# Tuning a helical minibinder against a Desulfobaculum response regulator

The starting design is an 86-residue minibinder that sets two helices against a response regulator receiver domain-containing protein from Desulfobaculum.

Target: MHVLLVEDECITRECARLSLQDHGYTVTAVPNGHEAVELAKKSPWNIDVVFMDLQMPIMDGREAAKQLKNIPAAQDTPIVAVSACDTCDSQNCTQNGFAYCLAKPYNVLDLLRKLKEVFPSTHS

Starting binder: SREAERLYRDFLKALDDAIDYLVRTVRSDAQFRTLQRAVRRVFEETAREVRREAKDRREARRLIRGMRFYYRLYMRELARIWRAMQ

On the binder's first helix, Ala18 and Tyr21 rest on target Ile11, with Tyr21 also reaching target Thr12 and Cys15, while Asp17 lies against target Glu9. From the second helix, Thr34, Leu35 and Ala38 surround target Cys15, and Val42 meets target Cys10 and Glu14. Binder Arg37 and Arg41 form salt bridges with target Asp22 and Glu14, respectively.

All structures and changes in binding described here are predictions, not measurements. Each round makes substitutions in the baseline, meaning the best design so far, and is compared with it.

## Round 1: Asp17→Phe

Binder Asp17 presses against target Glu9, putting two negative charges close together. Replacing it with phenylalanine is expected to enhance affinity, and this variant becomes the baseline.

The ring keeps the Glu9 contact and adds target Ile11. Elsewhere, binder Arg37 gains target Leu18 and binder Tyr21 loses target Thr12. The likely benefit is relief of charge repulsion, perhaps helped by hydrophobic packing.

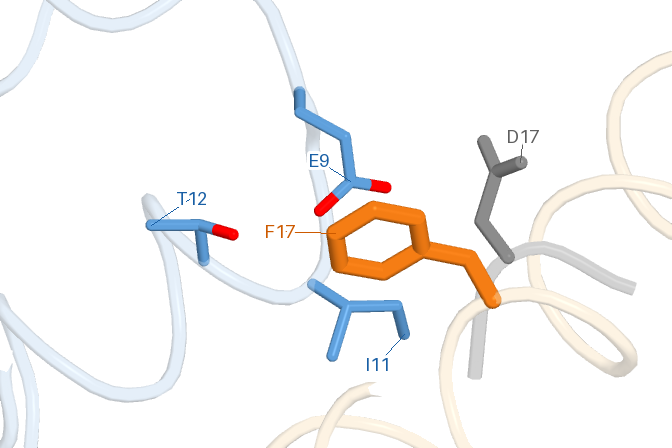
Asp17→Phe beside target Glu9, Ile11 and Thr12, with the old side chain in gray, the new one in orange and target residues in blue. Only one of the repeated predictions is pictured each time, with dashes for its possible hydrogen bonds; the text counts only contacts that most of the models share.

## Round 2: Ala18→Met and Leu35→Met

Binder Ala18 touches target Ile11, and Leu35 touches target Cys15. With methionine at both positions, the design is predicted to bind more weakly, so neither is kept.

Each methionine retains the original partner, but the surroundings shift: binder Thr34 moves from target Cys15 to Leu18, and binder Arg37 loses that leucine. Longer, flexible side chains may disturb an already close fit, though either could be responsible.

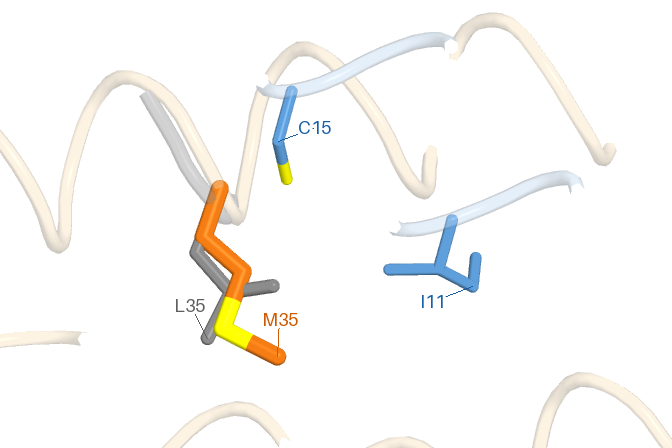
Leu35→Met with target Ile11 and Cys15.

## Round 3: Ala14→Lys and Ala18→Val

In the baseline, both of these binder alanines rest on target Ile11. The pair of substitutions is expected to reduce affinity sharply and is discarded.

Val18 stays on Ile11, whereas Lys14 contacts target Cys10 instead. A charge may be unwelcome beside this nonpolar patch, or branched valine, which suits helices less well than alanine, may fit poorly.

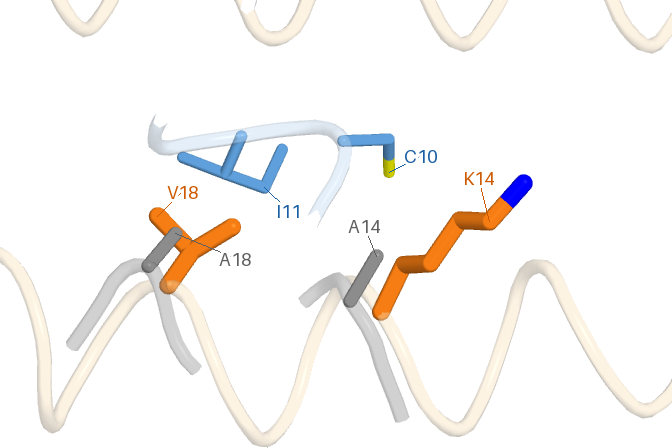
Ala14→Lys and Ala18→Val near target Cys10 and Ile11.

## Round 4: Arg9→Lys and Arg33→Asp

Neither binder arginine has a lasting contact with the target. Predicted affinity is essentially unchanged, and the baseline stands.

The replacements make no steady contact either, which probably explains why even a charge reversal at position 33 is tolerated.

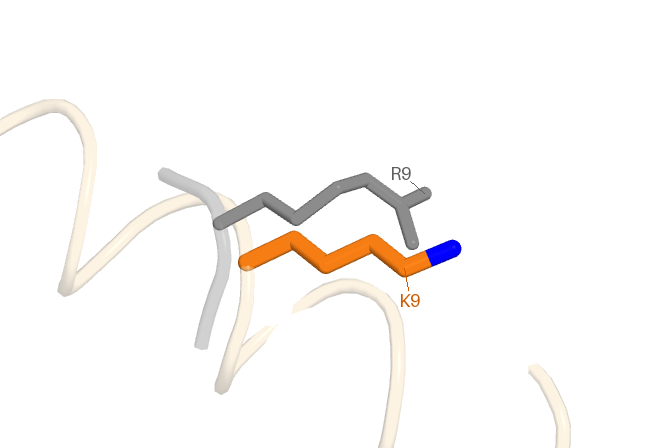
Arg9→Lys, with no target residue near enough to draw.

## Round 5: Val39→Trp

Binder Val39 only grazes target Ile11. The tryptophan variant is predicted to bind much more weakly and is dropped.

Trp39 does pack against Ile11, as does binder Leu35 now. However, binder Phe17 loses both target Glu9 and Ile11, and binder Ala18 loses Ile11. The bulky indole seems to win its contact by displacing part of the first helix.

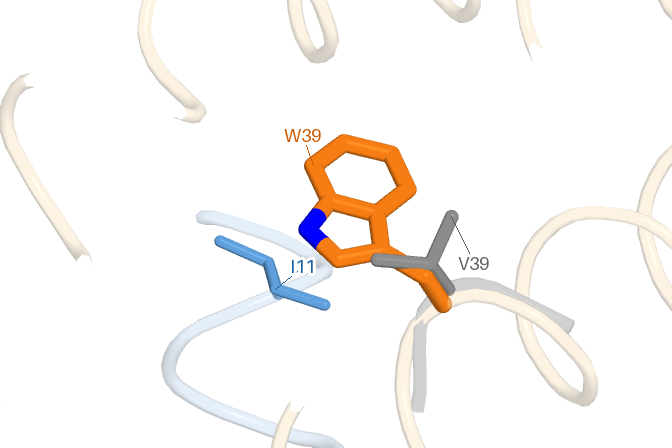
Val39→Trp next to target Ile11.

## Round 6: Thr25→Val and Gln31→Met

Binder Thr25 sits against target Asn107, while Gln31 just brushes target Asn107 and Val108. Together the substitutions are expected to enhance affinity, and both join Phe17 in the new baseline.

Val25 keeps the Asn107 contact, and Met31 packs against Asn107 and target Leu109. Valine swaps a hydroxyl for a methyl with little change in shape, and methionine offers a flexible nonpolar partner for the leucine. Better hydrophobic packing is a plausible explanation, but the credit belongs to the pair.

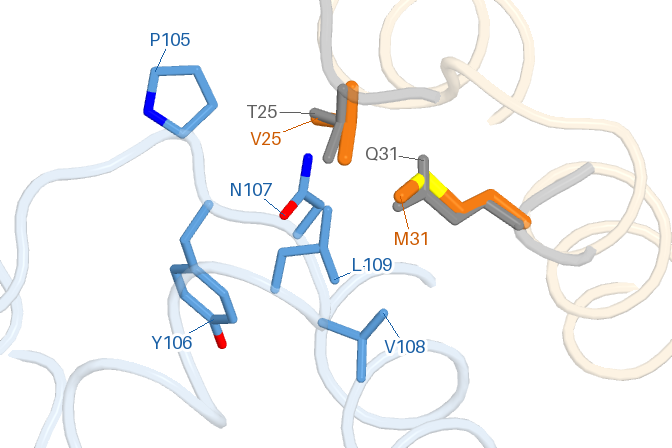
Thr25→Val and Gln31→Met beside the target stretch from Pro105 to Leu109.

## Round 7: Met31→Tyr

Binder Met31 lies against target Asn107 and Leu109. Tyrosine here is expected to reduce affinity, so methionine stays.

Tyr31 holds on to Asn107 but trades Leu109 for target Val108, and binder Val25 picks up target Pro105. This suggests that reaching Leu109 matters, and that a rigid ring manages it less well than a flexible chain.

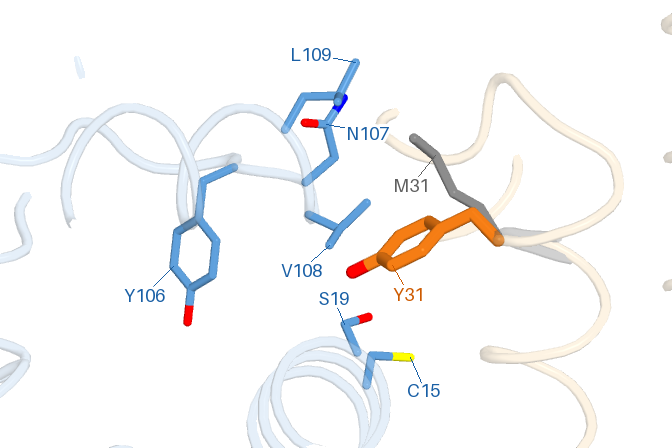
Met31→Tyr with nearby target residues including Asn107, Val108 and Leu109.

## Round 8: Met31→Gln and Leu35→Tyr

Binder Met31, which contacts target Asn107 and Leu109, reverts to glutamine, while Leu35, on target Cys15, becomes tyrosine. The result is predicted to bind more weakly and is set aside.

Gln31 reaches only Asn107, and Tyr35 merely skims target Ile11 and Cys15. Binder Thr34 also leaves Cys15 for target Leu18 and Ser19. Packing thins around both Leu109 and Cys15, and either loss could explain the result.

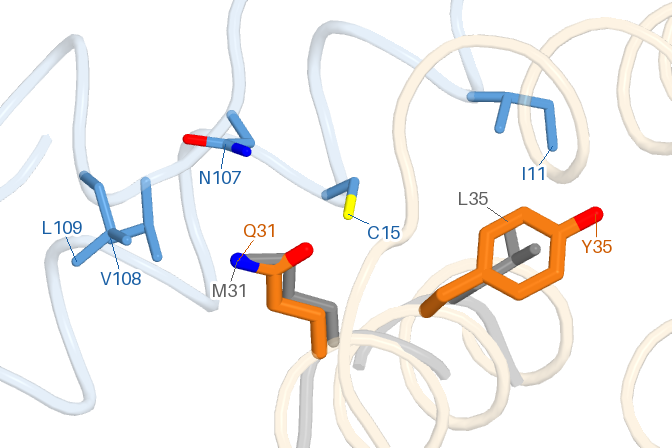
Met31→Gln and Leu35→Tyr with target Ile11, Cys15 and Asn107 to Leu109.

## Round 9: Phe17→Leu and Ala18→Glu

Binder Phe17 covers target Glu9 and Ile11, and Ala18 also touches Ile11. This combination is expected to reduce affinity greatly, leaving the baseline in place.

Leu17 retains only Glu9, Glu18 finds no steady partner, and binder Tyr21 loses Ile11 too. Although binder Val39 gains that isoleucine, three first-helix contacts with it are gone. A carboxylate probably sits badly against this hydrocarbon surface, and the leucine may add to the cost.

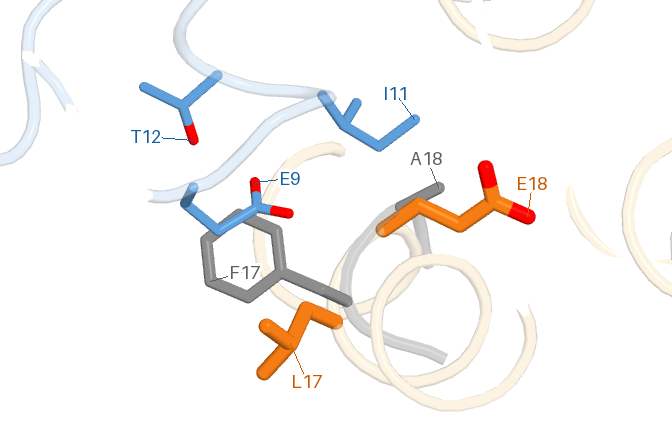
Phe17→Leu and Ala18→Glu near target Glu9, Ile11 and Thr12.

## Round 10: Ala47→Val

Binder Ala47, on the second helix, makes no consistent contact with the target. Valine leaves predicted binding about where it was and is not adopted.

Val47 also stays clear of the target, so its extra methyl groups presumably have nothing to offer the interface.

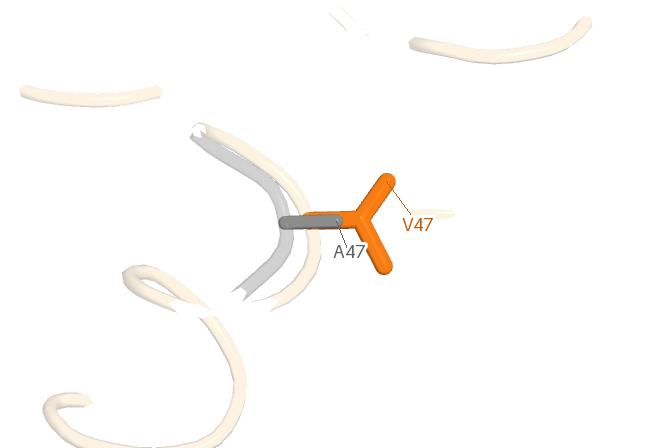
Ala47→Val, with no target residue close enough to show.

## Round 11: Met31→His and Thr34→Tyr

Binder Met31 meets target Asn107 and Leu109, and Thr34 meets target Cys15. Weaker binding is predicted for the double variant, which is not carried forward.

Tyr34 leaves Cys15 to lie along target Leu18, Ser19 and Asp22, hydrogen bonding to the aspartate. His31 keeps only Asn107, and binder Val25 shifts from Asn107 to target Pro105. The new hydrogen bond apparently cannot offset the lost packing. As in rounds 7 and 8, the Leu109 contact disappears with the methionine.

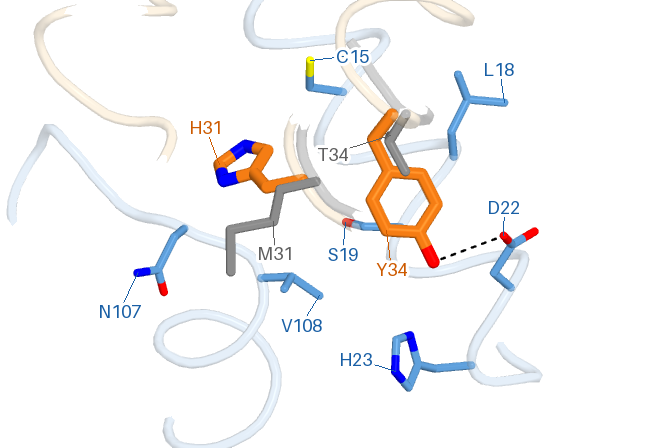
Met31→His and Thr34→Tyr among target residues including Cys15, Leu18, Ser19, Asp22 and Asn107.

## Round 12: Phe17→Leu and Val42→Leu

Binder Phe17 touches target Glu9 and Ile11, while Val42 now rests on target Cys10 alone. The two leucines are expected to reduce affinity, so the baseline holds.

Leu17 again misses Ile11, and Leu42 moves onto that isoleucine at the expense of Cys10. Both side chains remain hydrophobic, which points to shape and reach as the likely problem.

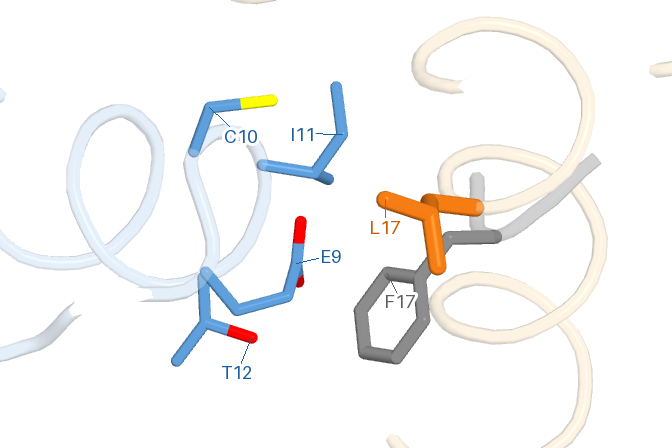
Phe17→Leu with target Glu9, Cys10, Ile11 and Thr12.

## Round 13: Val25→Leu and Ala38→Arg

Binder Val25 contacts target Asn107, and Ala38 lies against target Glu14 and Cys15. This variant is predicted to bind far more weakly and is rejected.

No reliable bound arrangement emerges, so its contacts cannot be read. One possibility is that arginine is too large for the alanine's space against the target helix, even with Glu14 nearby to attract it. Leu25 cannot be ruled out as a cause.

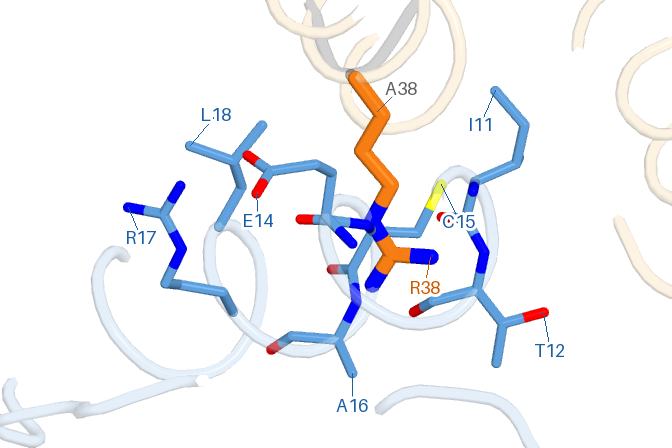
Ala38→Arg, with the variant overlaid on the earlier design's pose, near target residues including Glu14, Cys15 and Leu18.

## Round 14: Ala18→Ile and Val42→Glu

Binder Ala18 sits on target Ile11, and Val42 on target Cys10. These substitutions are expected to reduce affinity substantially, and neither is retained.

Both new residues keep the old partners, but binder Tyr21 loses Ile11. Isoleucine may crowd out the tyrosine, while Glu42 brings a negative charge to a largely nonpolar contact near target Glu14. Either effect could be costly.

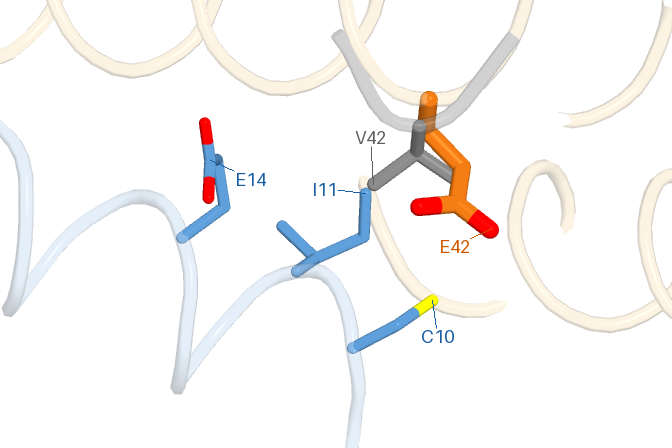
Val42→Glu beside target Cys10, Ile11 and Glu14.

## Round 15: Phe17→Arg

Binder Phe17 spans target Glu9 and Ile11. With arginine in its place, the design is predicted to bind about as tightly, and phenylalanine remains in the baseline.

The binder's new Arg17 gives up Ile11 but forms a salt bridge with Glu9, and binder Tyr21 regains target Thr12. Charge pairing seems to compensate for the lost packing. Both phenylalanine and arginine avoid the repulsion of the original aspartate, which supports the explanation in round 1.

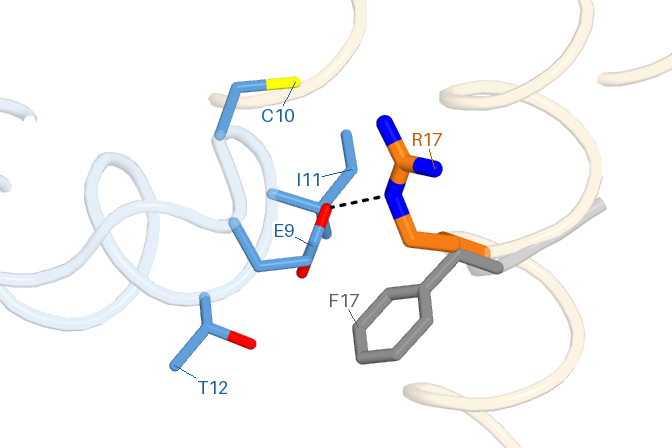
Phe17→Arg with target Glu9, Cys10, Ile11 and Thr12.

## Round 16: Phe17→Leu and Arg37→Thr

Binder Phe17 contacts target Glu9 and Ile11, while Arg37 lies on target Leu18 and forms a salt bridge with target Asp22. Much weaker binding is predicted for this pair, so it is left behind.

Thr37 preserves the Leu18 contact but loses the salt bridge. Leu17 touches only Glu9 and, unlike arginine, has no charge to compensate. The drop is larger than in round 12, hinting that the Asp22 bridge matters, though no variant tests it alone.

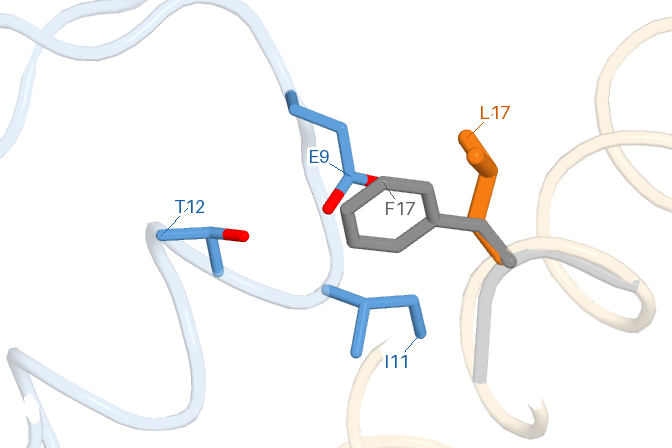
Phe17→Leu near target Glu9, Ile11 and Thr12.

## Round 17: Tyr21→Phe

Binder Tyr21 packs against target Ile11 and Cys15. Removing its hydroxyl is expected to reduce affinity, so tyrosine is kept.

Phe21 touches the same two residues, but binder Met31 loses target Leu109. The hydroxyl may help position the surrounding side chains, although the contacts do not reveal how.

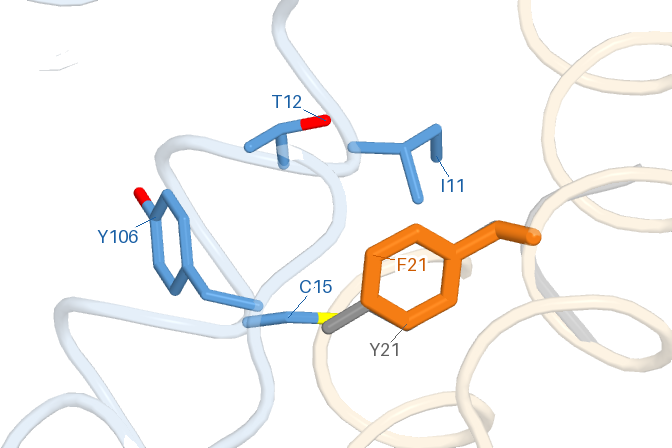
Tyr21→Phe with target Ile11, Thr12, Cys15 and Tyr106.

## The best design

The overall best is the round 6 baseline, carrying Asp17→Phe, Thr25→Val and Gln31→Met. It is predicted to bind much more tightly than the starting design, with a confidently modelled interface.

Final binder: SREAERLYRDFLKALDFAIDYLVRVVRSDAMFRTLQRAVRRVFEETAREVRREAKDRREARRLIRGMRFYYRLYMRELARIWRAMQ

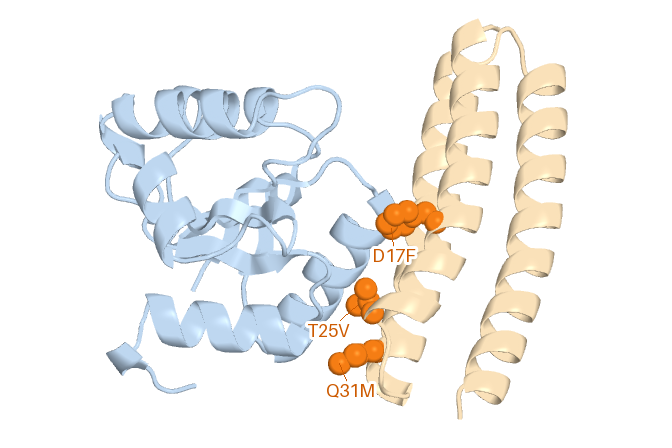
The final complex, with the target in pale blue, the binder in pale orange and side chains that differ from the start as orange spheres.

## What this target wants from a binder

The predictions favor close, mostly nonpolar packing around target Ile11 and Cys15. Binder Ala14, Phe17, Ala18 and Tyr21 cover the isoleucine, while Tyr21, Thr34, Leu35 and Ala38 surround the cysteine, and Val42 meets neighboring target Cys10. Position 21 does better with tyrosine than phenylalanine. Small residues look safest at binder positions 14, 18 and 38, though larger ones were tried only alongside other substitutions. Tryptophan at position 39 is strongly disfavored.

Near the target's acidic residues, the predictions favor avoiding negative charge. Binder position 17, facing Glu9, does about equally well with phenylalanine or arginine. The best design also keeps the salt bridges from binder Arg37 to target Asp22 and from binder Arg41 to target Glu14. Glutamate at binder position 18 or 42 appears only in variants predicted to bind much more weakly.

Against target Asn107 and Leu109, the favored pair is binder Val25 and Met31, with methionine the only residue tried at position 31 that reaches Leu109. The substitutions tried away from the interface, at binder positions 9, 33 and 47, make little predicted difference.